Our target is an NADPH-dependent FMN reductase from Acidimicrobiales, or possibly one domain of it. The site is a helical stretch and its neighbouring loops.

Target sequence: MHTLKITAIVGSLRSESVNGAVARAAIEVGSSHAEIELFSVADVPLYNGDIEQVALPAAVQALHDSVGAADGVLLFSPEYNGSFPAVTKNAIDWLSRPPRGWEGTPISMVVTTPGVRAGASLRTHFEAIMAFQPVRLFPSLGIGTCGEKITDGELSDAVARAELGNFVASFADFCR

We start from this 76-residue minibinder: MRERLLEIAEDFFAEFEEYRRNNGGDIEEEFKAFGRAFAENELADDEKLAEQFLALFEYYDYAELKRRYEYLKALQ

Here is the predicted structure of the unmutated complex.
């Protein structure tokens, strides 16, 4: 049986980010459904059409290759000012351009925030812009009130972990 | 929801492009103004859909949104 491979992109470059913690939790709680592998966007330069016209940077080509080889893509992101962090949007901007490594690929997002709205604005914006990309969009997950759910840099809340596990299972089914 | 947004975009483009035949202003400025009016008049009964539609104008200009719509339509 083919093991589903999911590329996970964390929308923070900070080593101790809450969204990194949720991504690690997803790897753990989702392991029976898919192999989730983190792709670092630390070396992906800011999108620039002048750069694109000359040649794709190696890190951008690697990003396209990773998502193109994957059965699905998950973005783990905070919500900044009601919208995408720069790192998250930058990855989307590059992936939306040729060679479009994510064409036909299932994609979704997990937004983790301190507020009770659980990233509702970002999730709405994500659904809107992704509707016009050549991907298979799966409904996003919001994890709110994260201050109560993270202990020692890990997602510890049992309900949130179960919700995340169910989400990964459903997304994995969508990827088949 | 994606399918609904694509259906709305089709209606929007048809109406906006007809409007453009009678008006010669800046296309990107008119695109955003027409989008707001369209949402107020056509999407008043669905707050989430209206919010999603309006978000498009924060991330796409006319040329880019039209190009992406046409690409997806051709894949069908």

The site runs mainly from the target's Thr124 to Val135, with further residues between Ser83 and Glu103. All the structures and binding effects we discuss are computed predictions, not measurements. Each design mutates the binder that ranks highest so far, which we call the working design.

## Design 1: positions 56 and 65

With methionines in place of Leu56 and Leu65, the design scores far below the start and has no reliable pose. Both leucines rest against the target's Phe132, and Leu56 also meets its Ala128. Flexible methionine may fit less snugly, but we cannot separate the two mutations.

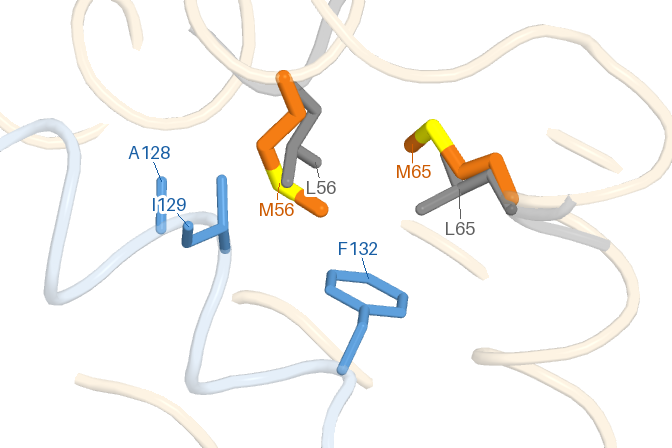
Methionines at 56 and 65, overlaid on the earlier pose, with old side chains gray, new ones orange and the target's Ala128, Ile129 and Phe132 blue. The close-ups each come from a single predicted structure, whose polar contacts are dashed; some don't hold up in repeat predictions, and the text doesn't count them.

## Design 2: position 69

Leucine in place of Tyr69 makes the modelled interaction stronger, and this becomes the working design. Both side chains touch the target's Phe132, while the binder's Lys48 loses its salt bridge to the target's Glu127. Perhaps leucine fits more easily, but the contacts do not explain the gain.

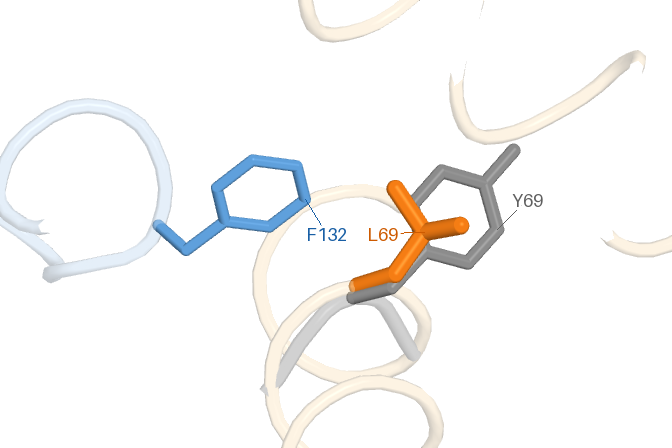
Leucine in place of Tyr69, beside the target's Phe132.

## Design 3: position 5

Tyrosine in place of Leu5 scores far below the working design, leaving the pose uncertain. In helix 1, the leucine lies against the target's Ala128 and Phe132. A larger ring with a polar tip probably suits that nonpolar spot poorly.

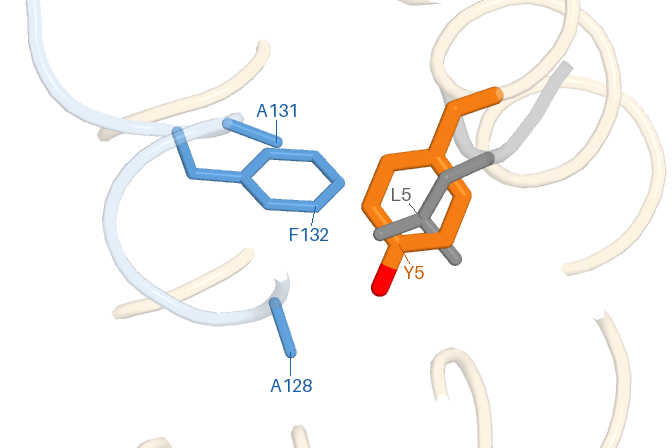
Tyrosine in place of Leu5, with the target's Ala128, Ala131 and Phe132.

## Design 4: positions 55 and 68

Glutamates in place of Ala55 and Arg68 weaken the modelled interaction greatly, and no dependable pose emerges. Ala55 sits against the target's His125, while Arg68 touches its Phe132 and hydrogen bonds to its Ser96 and Gln133. Crowding or burying a charge at 55 could be costly, though either mutation may be responsible.

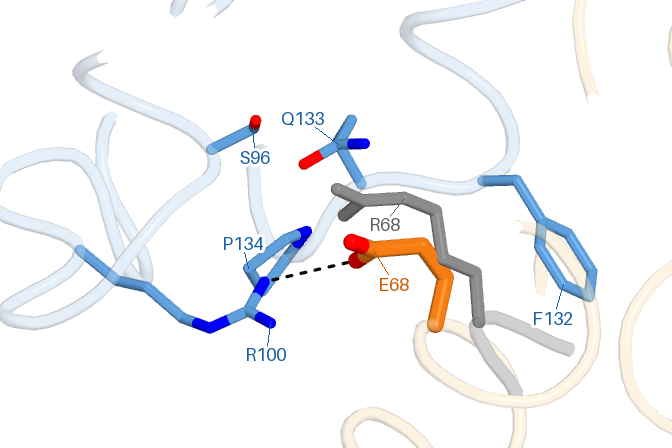
Glutamate in place of Arg68, near the target's Ser96, Arg100, Phe132 and Gln133.

## Design 5: positions 38 and 65

Next come tyrosine in place of Phe38 and phenylalanine in place of Leu65, which score far below the working design. The binder cannot be placed with confidence. Phe38 has no regular target contact and Leu65 touches the target's Phe132, so the trouble could lie in either the fold or the interface.

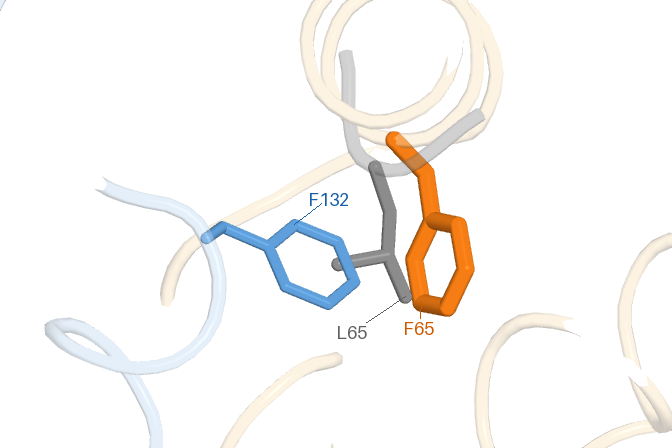
Phenylalanine in place of Leu65, with the target's Phe132.

## Design 6: position 68

Asparagine in place of Arg68 scores about level with the working design and is not kept. The shorter side chain still touches the target's Phe132 but gives up the hydrogen bonds to its Ser96 and Gln133. Those bonds seem dispensable, or are offset by new packing of the binder's Gln52 and Tyr71.

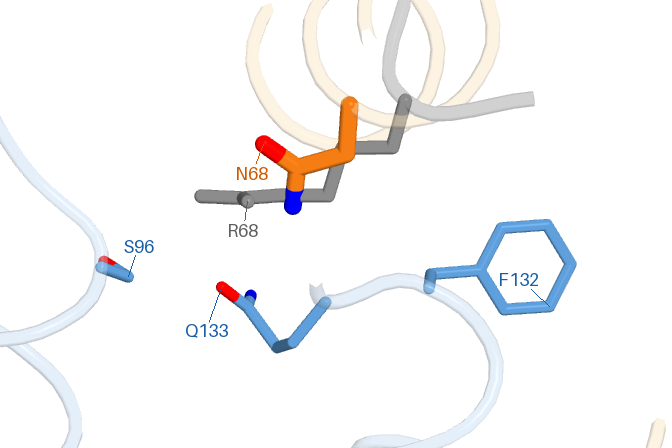
Asparagine in place of Arg68, with the target's Ser96, Phe132 and Gln133.

## Design 7: positions 67 and 68

Glutamate in place of Arg67, together with asparagine in place of Arg68, scores above the working design, and we keep both. Asn68 now hydrogen bonds to the backbone of the target's Phe132, and the binder's Lys48 regains its salt bridge.

Since Asn68 alone makes little difference, Glu67 appears to tip the balance, despite having no steady target contact. In the starting design Arg67 lies near the target's Arg97, so reversing the charge may ease repulsion.

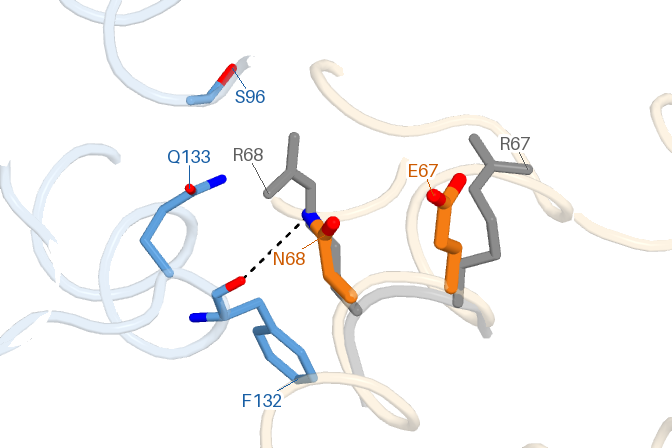
Glutamate at 67 and asparagine at 68, with the target's Ser96, Phe132 and Gln133.

## Design 8: position 71

The modelled interaction gets much weaker with leucine in place of Tyr71, and the pose becomes unreliable. The tyrosine, in helix 4, lies against the target's Arg100, Glu103 and Pro134 and hydrogen bonds to that glutamate. Leucine offers neither the broad ring nor the hydroxyl, which plausibly explains the loss.

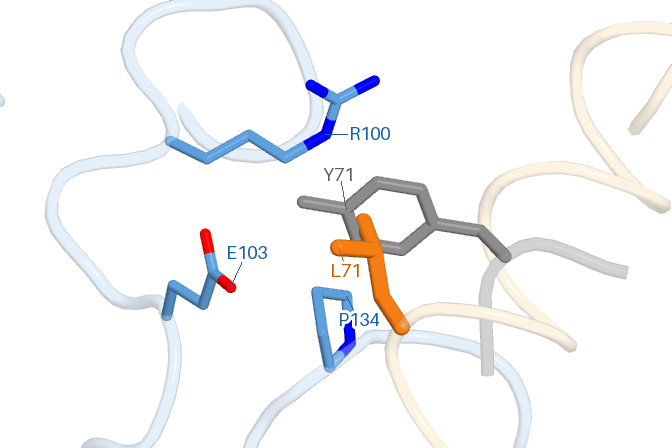
Leucine in place of Tyr71, with the target's Arg100, Glu103 and Pro134.

## Design 9: position 9

Tryptophan in place of Ala9 scores far below the working design. It touches the target's Phe132 just as alanine does, but the binder's Asn68 loses its backbone hydrogen bond there. The bulky ring may disturb its neighbours.

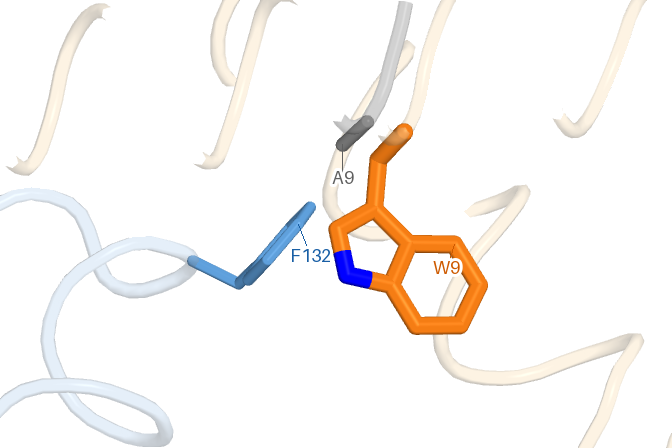
Tryptophan in place of Ala9, beside the target's Phe132.

## Design 10: positions 58 and 71

With aspartate in place of Glu58 and histidine in place of Tyr71, the modelled interaction weakens. Neither acid at 58 holds a target contact. Histidine keeps the hydrogen bond to the target's Glu103 and the contact with its Pro134, but no longer packs against its Arg100 or Glu103. The smaller ring may cover too little, although Asp58 could contribute.

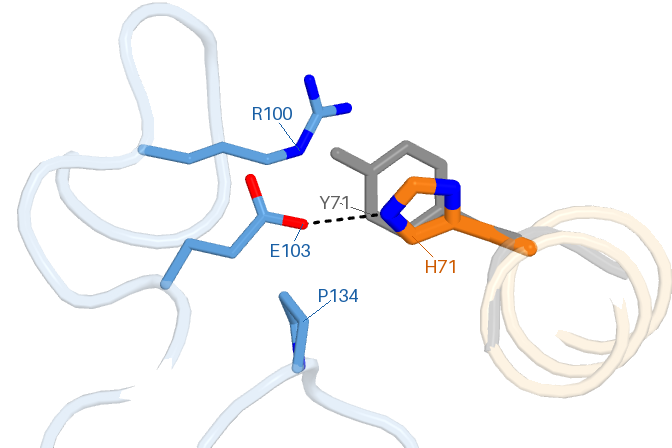
Histidine in place of Tyr71, with the target's Arg100, Glu103 and Pro134.

## Design 11: positions 59 and 60

Isoleucine in place of Tyr59 and arginine in place of Tyr60 score far below the working design, with no trustworthy pose. Tyr59 nestles among the target's Phe84, Lys89, His125 and Ile129, hydrogen bonding to its Ser83 and His125. Tyr60 covers the target's Ile129 and Phe132 and bonds to its Gln133 and Ile129 backbone. Losing both rings likely removes a major anchor.

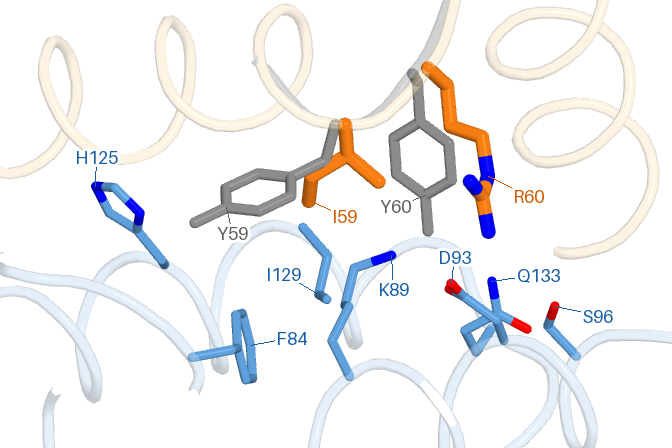
Isoleucine at 59 and arginine at 60, overlaid on the earlier pose, with the target's Phe84, Lys89, His125, Ile129 and Gln133.

## Design 12: positions 58 and 65

Pairing aspartate in place of Glu58 with phenylalanine in place of Leu65 makes the modelled interaction much weaker and the pose uncertain. Only Leu65 regularly touches the target, at Phe132. Each mutation has already appeared in a weaker design, so neither is singled out.

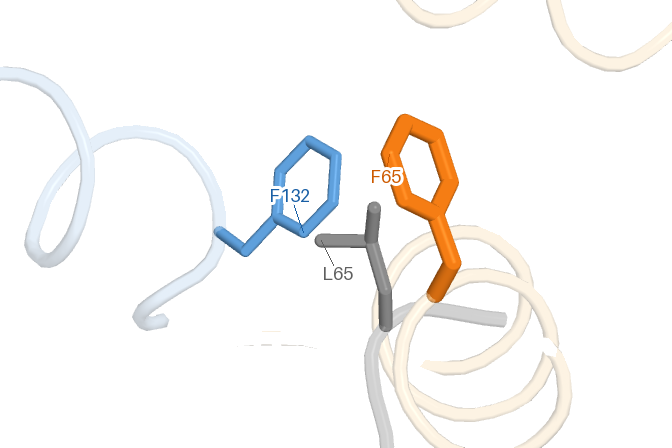
Phenylalanine in place of Leu65, near the target's Phe132.

## Design 13: positions 6 and 55

Phenylalanine in place of Leu6, with leucine in place of Ala55, scores below the working design. Position 6 still meets the target's Phe132, and position 55 extends from its His125 to its Thr124 and Ala128. Yet the binder's Asn68 and Leu69 stop packing against Phe132, as though the added bulk pushes helix 4 away.

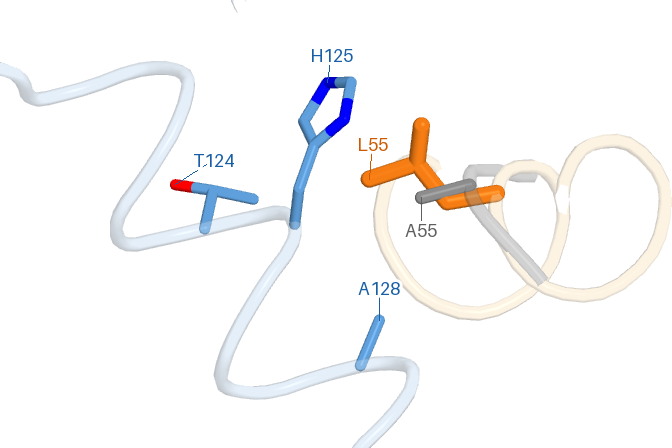
Leucine in place of Ala55, with the target's Thr124, His125 and Ala128.

## Design 14: positions 37 and 72

The modelled interaction gets stronger with glutamate in place of Ala37 and valine in place of Leu72, so both carry forward. Position 37 has no steady target contact either way. Valine stays against the target's Phe132 and trades its Pro134 for Gln133, while the binder's Leu75 takes over the proline. A shorter side chain may let helix 4 settle, though its effect is not isolated.

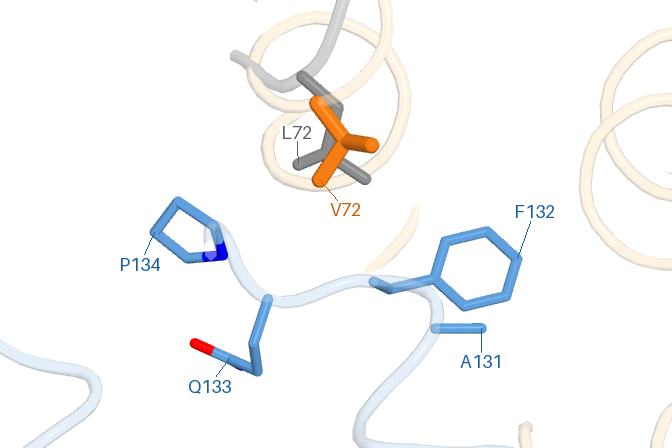
Valine in place of Leu72, with the target's Phe132, Gln133 and Pro134.

## Design 15: position 65

On its own, phenylalanine in place of Leu65 scores far below the working design. It still touches the target's Phe132, but the binder's Leu5 loses that contact and its Lys48 loses the salt bridge. This mutation could account for the drops in designs 5 and 12, and suggests that leucine's shape matters here.

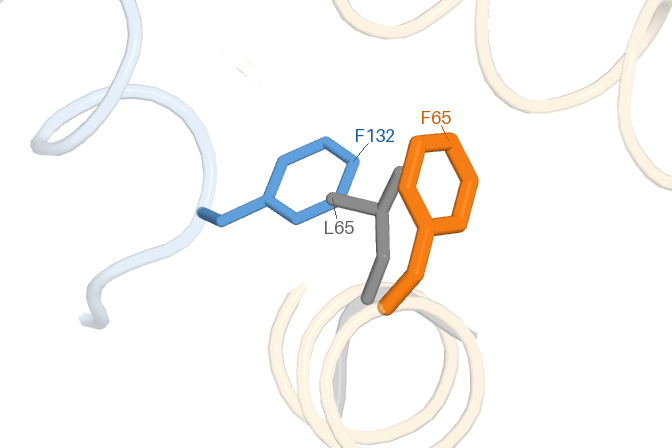
Phenylalanine in place of Leu65, next to the target's Phe132.

## Design 16: positions 41 and 52

Arginine in place of Asn41 and methionine in place of Gln52 score above the working design and are kept. Position 41 makes no lasting target contact. Methionine gives up glutamine's hydrogen bond to the target's Glu127 and contact with its Thr124, and lies against its Glu127 and Ala128. Nonpolar packing may suit this edge, but Arg41 could share the credit.

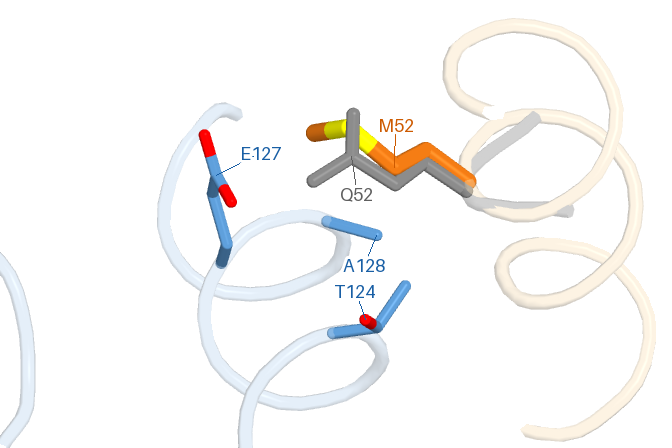
Methionine in place of Gln52, with the target's Thr124, Glu127 and Ala128.

## Design 17: position 32

Arginine in place of Lys32 leaves the modelled interaction essentially unchanged, so lysine stays. The mutation preserves the charge at a helix 2 position away from the target.

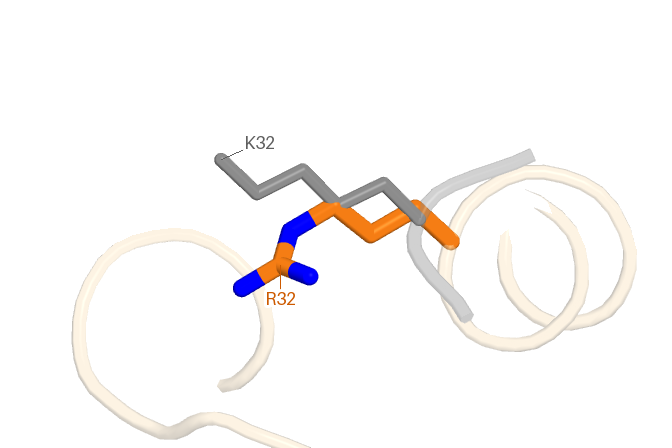
Arginine in place of Lys32, with no target residue near enough to draw.

## Design 18: positions 59 and 65

With phenylalanines in place of Tyr59 and Leu65, the design scores far below the working design. Phe59 keeps its packing but cannot hydrogen bond to the target's Ser83 and His125. Phe65 still meets the target's Phe132, while the binder's Leu5, Met52 and Ala55 lose contacts. Because Phe65 alone causes a large drop, the hydroxyl's value remains open.

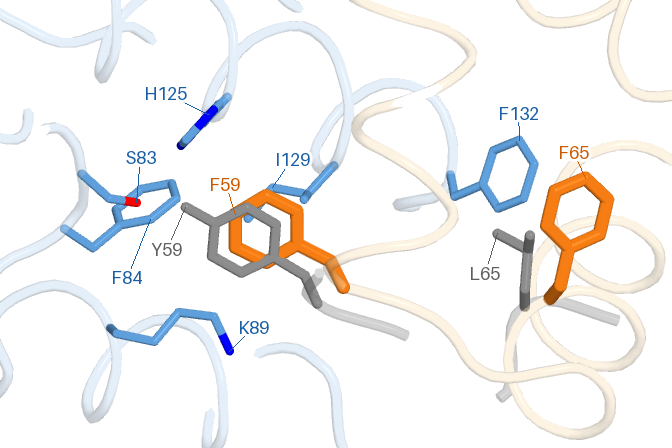
Phenylalanines at 59 and 65, with the target's Ser83, Phe84, Lys89, His125, Ile129 and Phe132.

## What this target wants

Design 16 is the best overall, scoring far above the start with a confidently predicted interface. It carries Glu37, Arg41, Met52, Glu67, Asn68, Leu69 and Val72.

Final sequence: MRERLLEIAEDFFAEFEEYRRNNGGDIEEEFKAFGREFAERELADDEKLAEMFLALFEYYDYAELKENLEYVKALQ

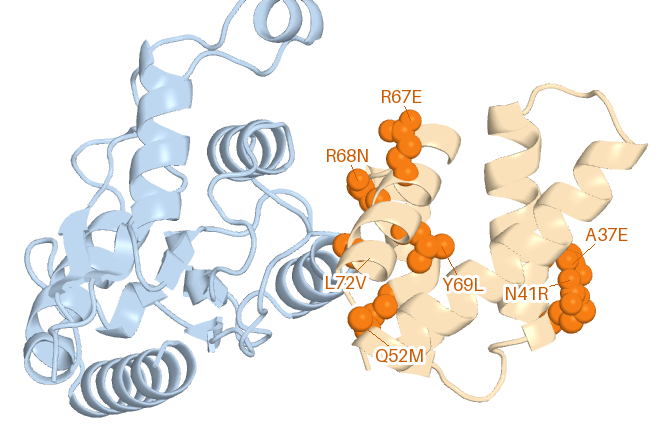
The final complex, with the target pale blue, the binder pale orange and side chains that differ from the start as orange spheres.

The predictions favor a close, nonpolar fit around the target's Phe132, built from the binder's leucines at 5, 6, 56, 65 and 69, with Ala9 and Val72. They favor keeping the binder's Tyr59, Tyr60 and Tyr71, which combine broad packing with hydrogen bonds, although only Tyr71 is tested alone.

Along the target's helix, the favored binder has a small residue at 55, methionine at 52 and Lys48 paired with the target's Glu127. Glutamate at 67 with asparagine at 68 is preferred to the two arginines.

Above all, the predictions argue against adding aromatic bulk at binder positions 5, 9 and 65, and against exchanging Tyr71 for leucine.